# Fitting a minibinder to an archaeal response regulatory domain

How does a small protein hold on to a surface where greasy and charged groups sit side by side? This site, on a response regulatory domain-containing protein from Archaea, mixes hydrophobic and polar side chains on helices with a neighbouring stretch of strand. A binder has to cover the nonpolar parts while giving partners to the polar groups it shields from water.

Every structure and outcome here is a computed prediction, and none has been measured in an experiment.

Target sequence: MEHGCEERVYNFLLQDERVMPGRSQTLVAGTSDLFLQSRITELAVSLGVAAYFAADSAGLKRQVTPDTVLVVLDLSDPDYDPFEAARDMKGAWPSLQILGFFPHVKAELRTQGERAGVDVIVPNSKFLETLKKVLEQEVRPPE

Starting binder, 64 residues in three helices: QSIDEFFKEIGKDANELTVLALRLLIYQREEAARRSGSPAALKRVARMMELLVDLEEEVRRRAQ

Computed backbone of the complex, before any changes:
Amino acid sequence: MEHGCEERVYNFLLQDERVMPGRSQTLVAGTSDLFLQSRITELAVSLGVAAYFAADSAGLKRQVTPDTVLVVLDLSDPDYDPFEAARDMKGAWPSLQILGFFPHVKAELRTQGERAGVDVIVPNSKFLETLKKVLEQEVRPPE
Amino acid sequence: QSIDEFFKEIGKDANELTVLALRLLIYQREEAARRSGSPAALKRVARMMELLVDLEEEVRRRAQ
């Protein structure tokens, strides 16, 4: 029962092109927050973009491909150094766009992001709105 | 925050796109759990799948 039921759900989900897009453009985000992950994924899918998540700099870099149009960094993330990650990725992929977000009360994170090469930096309250605008600019039109 | 609490909270304003997004996230977490071999991670994913089925039904009901 458990094995057969889970297998049917798993197989169904794998066959949905929207769930497993084969050649979609991607974004990679450095956040483990499930609420943020769900909101980022909602927006990405609405624009035909596959969203991937990592908990550290190595995971972020592993997920960047030539189809990656955006990297998203929580500049206040406690689990990795987002400024080191930004510098590394800009060194490896100078044209890769990086969007950072931060709690407005921690204004020093904006300055640190600018110094690390983050291209667009917004307070948390502007994040989803800005993500939408940036993705719309970076995504190739379908077909 | 527990996964049950997360699904309760996100379910308040969930729509079909929310369900799709959660499906994709669960797939990524299952892949990671399989790579790690962690029974606890696999159990968490199984619980998320159960909660997703319930949420999908609820969202479908609201759309009618």

Each trial makes one or more swaps in the reference, the best design so far, and is compared with it. Swapped residues always belong to the binder.

## Trial 1

Q: What is the predicted effect of Ile10→Phe with Leu17→Ala on binding?

A: Strongly negative, with no reliable placement of the binder. In the reference, Ile10 on the first helix grazes the target's Phe35, Ser38 and Arg39, while Leu17 on the second rests on its Glu42 and Val45. The ring may crowd the interface, or alanine may leave a gap, but the two effects cannot be separated.

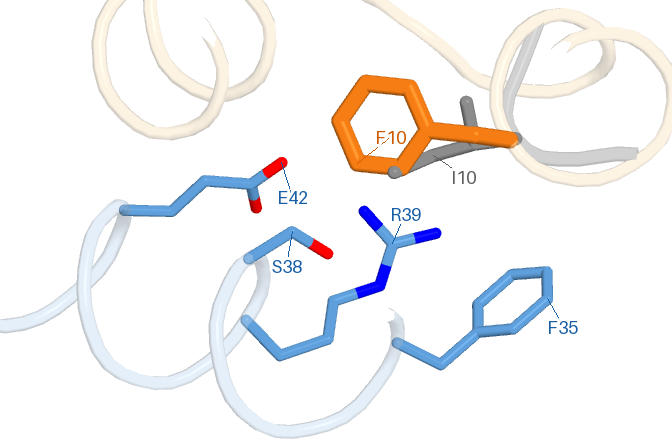
Ile10→Phe, overlaid on the earlier pose near target Phe35, Ser38, Arg39 and Glu42, with the old side chain gray, the new one orange and target residues blue. Throughout, dashed lines are the polar contacts of just the one model drawn; the discussion ignores those that don't recur across predictions.

## Trial 2

Q: Can Ala21→Ser with Gln28→Asn be regarded as beneficial for engaging the target?

A: No, the pair is predicted to be very detrimental, and no convincing complex forms. Ala21 sits against the target's Thr41 and Glu42. Gln28 hydrogen-bonds to the backbone of target Ala51 and leans on Tyr52. Serine may bring an awkward hydroxyl into a tight space, and asparagine, one carbon shorter than glutamine, may not reach the strand. Either could be responsible.

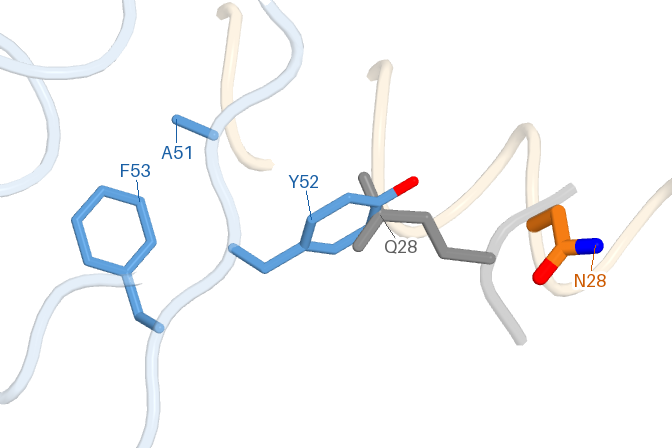
Gln28→Asn beside target Ala51, Tyr52 and Phe53.

## Trial 3

Q: Does Ala21→Lys leave the binder's affinity intact?

A: No, predicted affinity drops steeply, and the binder finds no dependable position. Lysine might seem a natural partner for the target's Glu42, but alanine's small methyl group already reaches both that residue and Thr41. There is probably no room for a long chain, whatever its charge.

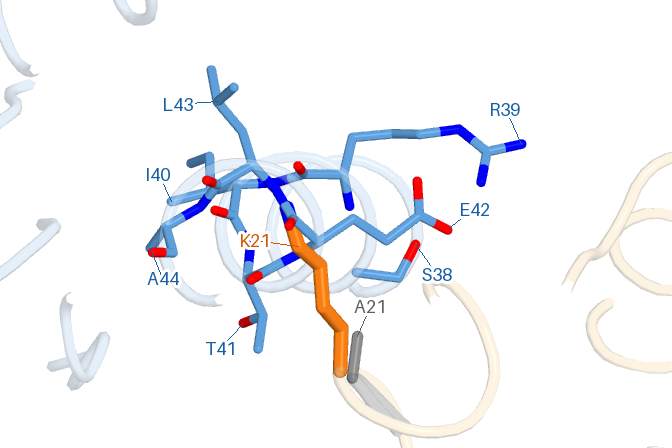
Ala21→Lys, overlaid on the earlier pose against target residues Ser38 to Ala44.

## Trial 4

Q: Before I put Ala21→Gln on the order sheet, does it hurt binding?

A: Yes, predicted binding suffers badly, again without a trustworthy pose. Glutamine is uncharged, yet it fares like lysine in the space alanine fills beside the target's Thr41 and Glu42. That points to bulk as the shared problem. The starting design is still the reference.

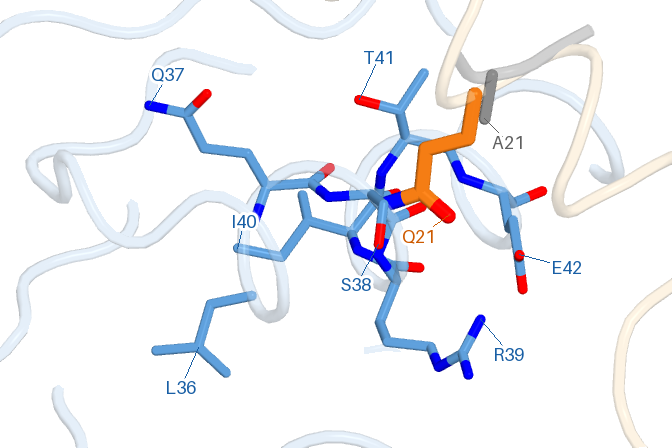
Ala21→Gln, overlaid on the earlier pose against target residues Leu36 to Glu42.

## Trial 5

Q: Would Phe6→Met disrupt binding to the target?

A: No, modelled binding looks about the same. Phe6, on the first helix, covers the target's Leu34 and Phe35, whereas methionine keeps only Leu34. Meanwhile the binder's Phe7 meets Leu34, and its Arg29 gains a hydrogen bond to the backbone of target Ser32. These gains may offset the loss. The swap is not kept.

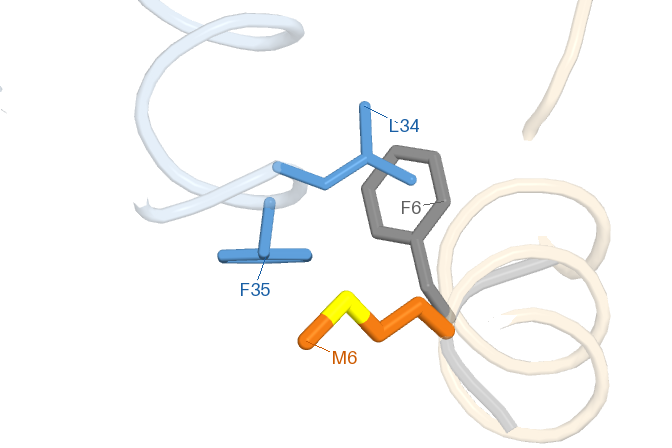
Phe6→Met near target Leu34 and Phe35, with the old binder overlaid on the new pose.

## Trial 6

Q: What is the predicted effect of Arg35→Lys on binding?

A: Positive. Neither side chain makes lasting contact with the target from this spot on the second helix, so the benefit seems indirect. The binder shifts, its Arg29 hydrogen-bonds to the backbone of target Ser32, and its Met48 settles on target Leu34. The contacts do not reveal why lysine prompts this. The variant becomes the reference.

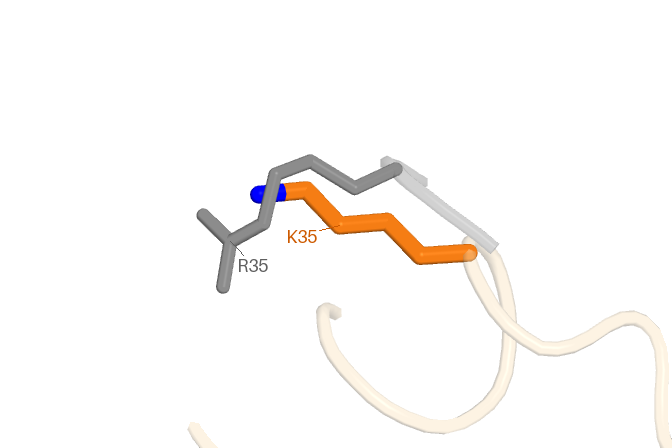
Arg35→Lys, with no target residue near enough to draw.

## Trial 7

Q: Can Phe6→Ile be regarded as beneficial for engaging the target?

A: Yes, it is predicted to be beneficial. In the reference, the ring lies on the target's Leu34, Phe35 and Ser38. As the binder repositions, isoleucine gives up Ser38 but holds both hydrophobic partners, which methionine did not. A compact, branched side chain may suit this patch better than a broad ring or a flexible chain. Ile6 joins Lys35 in the reference.

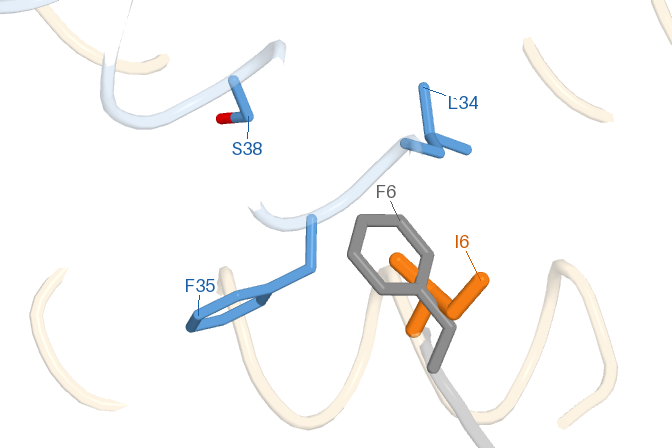
Phe6→Ile beside target Leu34, Phe35 and Ser38.

## Trial 8

Q: Do Leu25→Lys and Arg34→Glu together leave affinity intact?

A: No, computed affinity falls sharply, and no credible arrangement emerges. Leu25, midway along the second helix, nestles among the target's Gln37, Ser38, Thr41 and Phe53, where burying a charge is likely to be costly. Arg34 forms a salt bridge with target Glu6, which glutamate could turn into repulsion. Both explanations are plausible, and neither is isolated here.

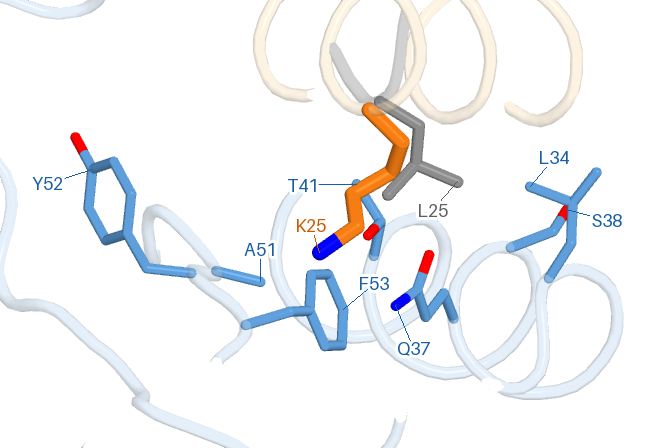
Leu25→Lys, overlaid on the earlier pose among target residues including Gln37, Ser38, Thr41 and Phe53.

## Trial 9

Q: If I order Gln28→Met, should I expect it to hurt binding?

A: Yes, predicted binding suffers greatly. Methionine still rests on the target's Tyr52, but it has no amide to continue the hydrogen bond to the Ala51 backbone. The binder moves, its Leu17 leaves target Ser46, and its Phe7 picks up target Leu34. Together with the asparagine trial, this suggests that the strand needs a polar partner of sufficient reach.

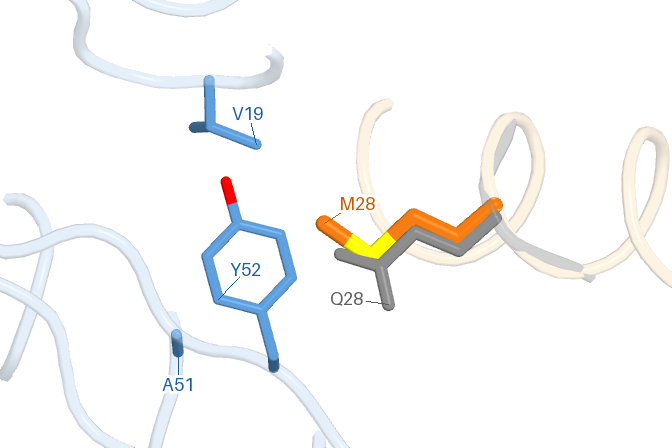
Gln28→Met near target Val19, Ala51 and Tyr52, with the old binder overlaid on the new pose.

## Trial 10

Q: Would Ala21→Gly with Arg34→His disrupt binding?

A: No, predicted binding looks largely undisturbed. Glycine only brushes the target's Thr41, Glu42 and Val45, and histidine loses the salt bridge to its Glu6. In the altered pose, the binder's Leu17 also leaves Glu42 and Val45. The contacts do not explain why these losses cost so little. Still, in this pairing position 21 tolerates shrinking and the salt bridge appears dispensable. Neither swap is kept.

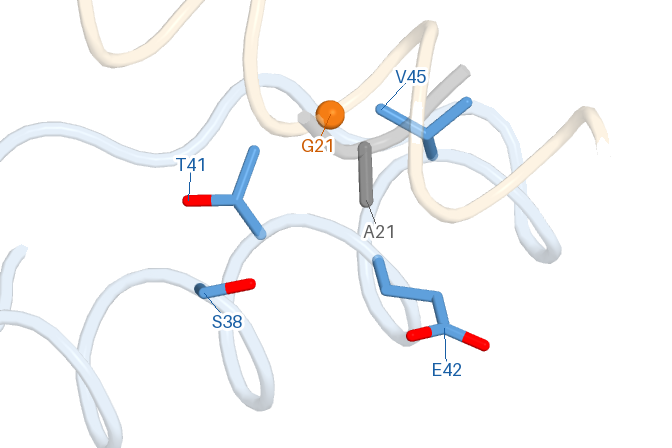
Ala21→Gly beside target Ser38, Thr41, Glu42 and Val45.

## Trial 11

Q: What effect are Glu9→Leu and Leu22→Ala expected to have on binding?

A: A strongly negative one. Leucine at position 9 lies on the target's Phe35, just as glutamate did, and alanine at position 22 gives up only a glancing touch with its Ser38. Such modest changes do not account for the result. Leu22 may support the binder's own fold, or Glu9's charge may matter, but both are guesses.

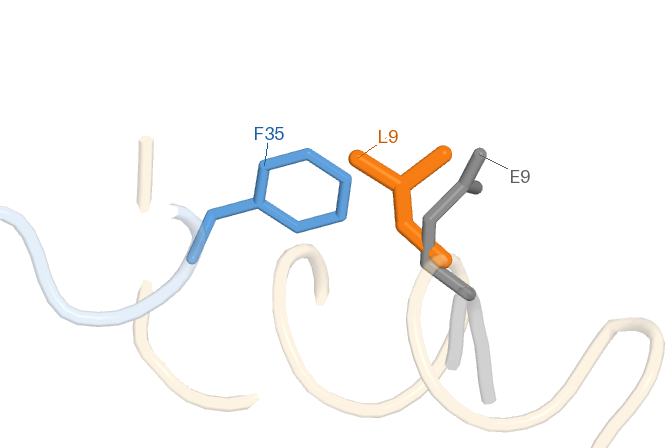
Glu9→Leu beside target Phe35.

## Trial 12

Q: Can Ile6→Lys be regarded as beneficial?

A: No, it is predicted to be highly detrimental. Lysine gains a salt bridge with the target's Asp33 and keeps Leu34, but lets go of Phe35. As the binder shifts, its Phe7 and Ile10 meet target Leu34 and its Leu20 meets target Leu13, while its Leu17 and Arg29 lose Ser46 and Leu34 respectively. Methionine also lost Phe35 without such a penalty, so placing a charge at this hydrophobic patch is the likelier problem.

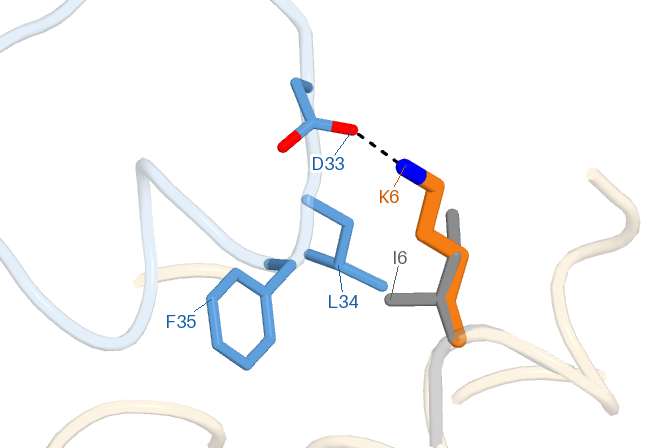
Ile6→Lys near target Asp33, Leu34 and Phe35, with the old binder overlaid on the new pose.

## Trial 13

Q: Does Arg23→Gln leave affinity intact?

A: Yes, predicted affinity is essentially intact. Arg23, on the second helix, lies against the target's Phe12 and Leu13 and pairs with its Asp16. Glutamine trades all of this for contact with target Tyr10 in a shifted pose. This salt bridge seems replaceable, perhaps because water competes well for such charges. The reference keeps arginine.

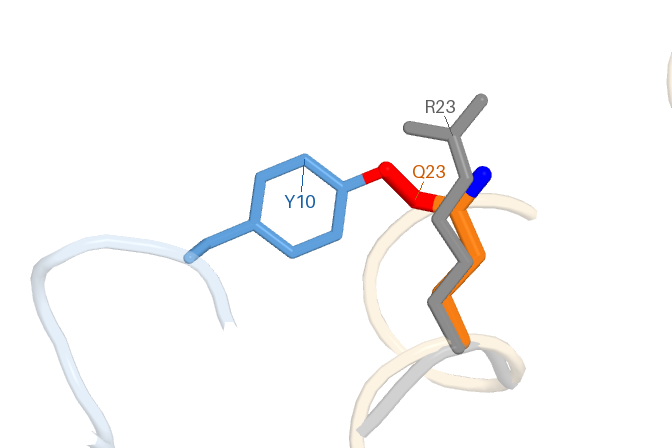
Arg23→Gln near target Tyr10, with the old binder overlaid on the new pose.

## Trial 14

Q: Before Leu17→Val goes on the order sheet, does it hurt binding?

A: Yes, modelled binding suffers. Leucine spans the target's Glu42, Val45 and Ser46, while the shorter valine reaches only Val45. A new contact between the binder's Leu24 and target Leu13 does not make up the difference. Leucine's reach probably matters here, and valine is also less comfortable in a helix.

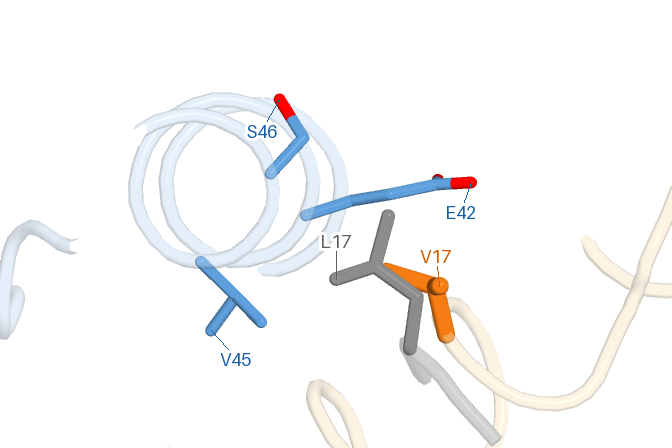
Leu17→Val beside target Glu42, Val45 and Ser46.

## Trial 15

Q: Would Thr18→Lys disrupt binding?

A: Yes, predicted binding is severely disrupted, leaving no reliable pose. Thr18 both presses against the target's Glu42 and hydrogen-bonds to it. Lysine offers a complementary charge, but at the end of a much longer chain. As at position 21, close fit to this glutamate seems to count for more than charge.

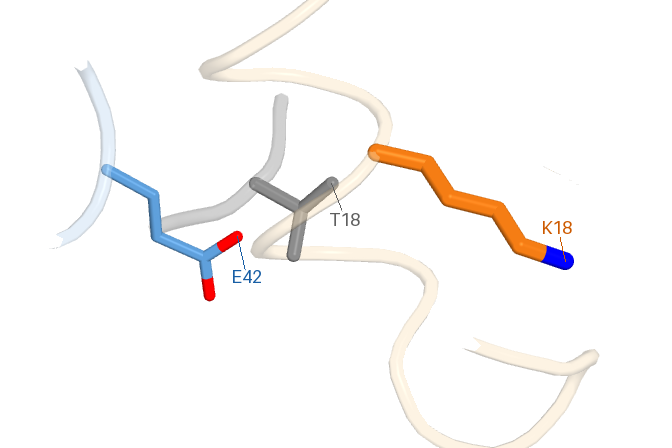
Thr18→Lys, overlaid on the earlier pose beside target Glu42.

## Trial 16

Q: What is the computed effect of Leu20→Glu with Ile26→Phe on binding?

A: Strongly negative. Leu20 lies on the target's Arg18 and Val45, and glutamate holds no lasting contact in its place. The binder moves, and position 26 goes from skimming target Val9 to skimming target Leu34. Losing leucine's nonpolar surface is a plausible cause, though the bulkier ring could also contribute.

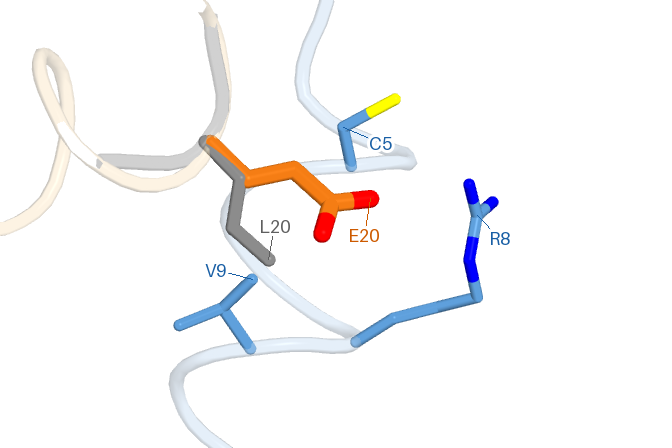
Leu20→Glu near target Cys5, Arg8 and Val9, with the old binder overlaid on the new pose.

## Trial 17

Q: Can Arg29→Lys with Glu56→Arg be regarded as beneficial for engaging the target?

A: Yes, the pair is predicted to be beneficial. In an adjusted pose, lysine keeps arginine's hydrogen bond to the target's Gln37 but drops its contacts with Leu34 and the Ser32 backbone. On the third helix, Glu56 grazed target Phe12, and arginine makes no persistent contact. These losses do not explain the gain, and neither swap can be credited alone. Both enter the reference.

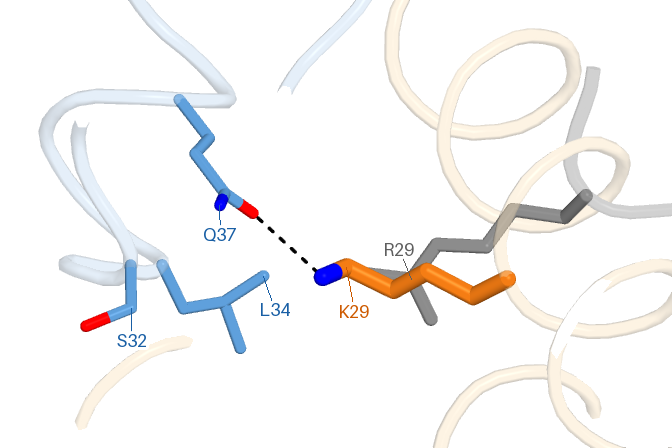
Arg29→Lys beside target Ser32, Leu34 and Gln37.

## The best design

The best design carries Phe6→Ile, Arg29→Lys, Arg35→Lys and Glu56→Arg. It is predicted to bind far better than the starting design, with a confidently modelled interface.

Final sequence: QSIDEIFKEIGKDANELTVLALRLLIYQKEEAARKSGSPAALKRVARMMELLVDLREEVRRRAQ

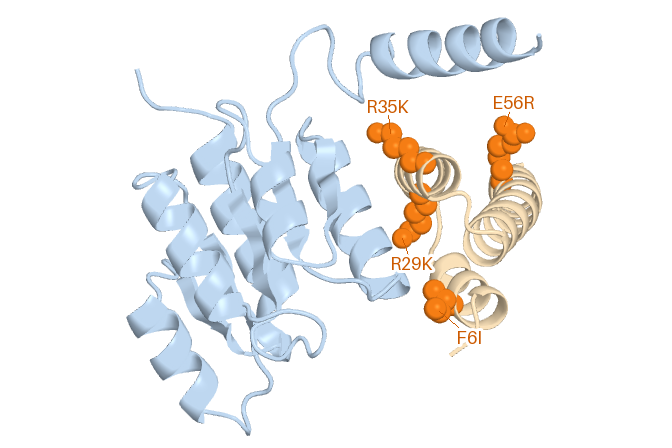
The final complex, with the target pale blue, the binder pale orange and side chains that differ from the start as orange spheres.

## What this target wants

The predictions favor hydrophobic cover for the target's Leu34 and Phe35. Isoleucine does best among the residues tried at binder position 6, with Ile10, Met48 and Glu9 also touching the patch.

Along the binder's second helix, they favor leucine's reach at position 17, threonine at 18 to hydrogen-bond with target Glu42, and a very small residue at 21. Leu20 and Leu25 supply nonpolar contact with target Val45 and Phe53 respectively, though each was changed only in a paired swap. Glutamine is favored at 28 for its bond to the target's Ala51 backbone. In the final model, Lys29 bonds to target Gln37 and Asp13 pairs with target Arg39, although Asp13 was never varied.

The predictions argue against bulk at position 21, a shorter chain at 17, loss of the amide at 28, and lysine at 6 or 18, even with a target acid nearby. On this surface, they favor close fit and well-placed hydrogen bonds over extra charge pairs.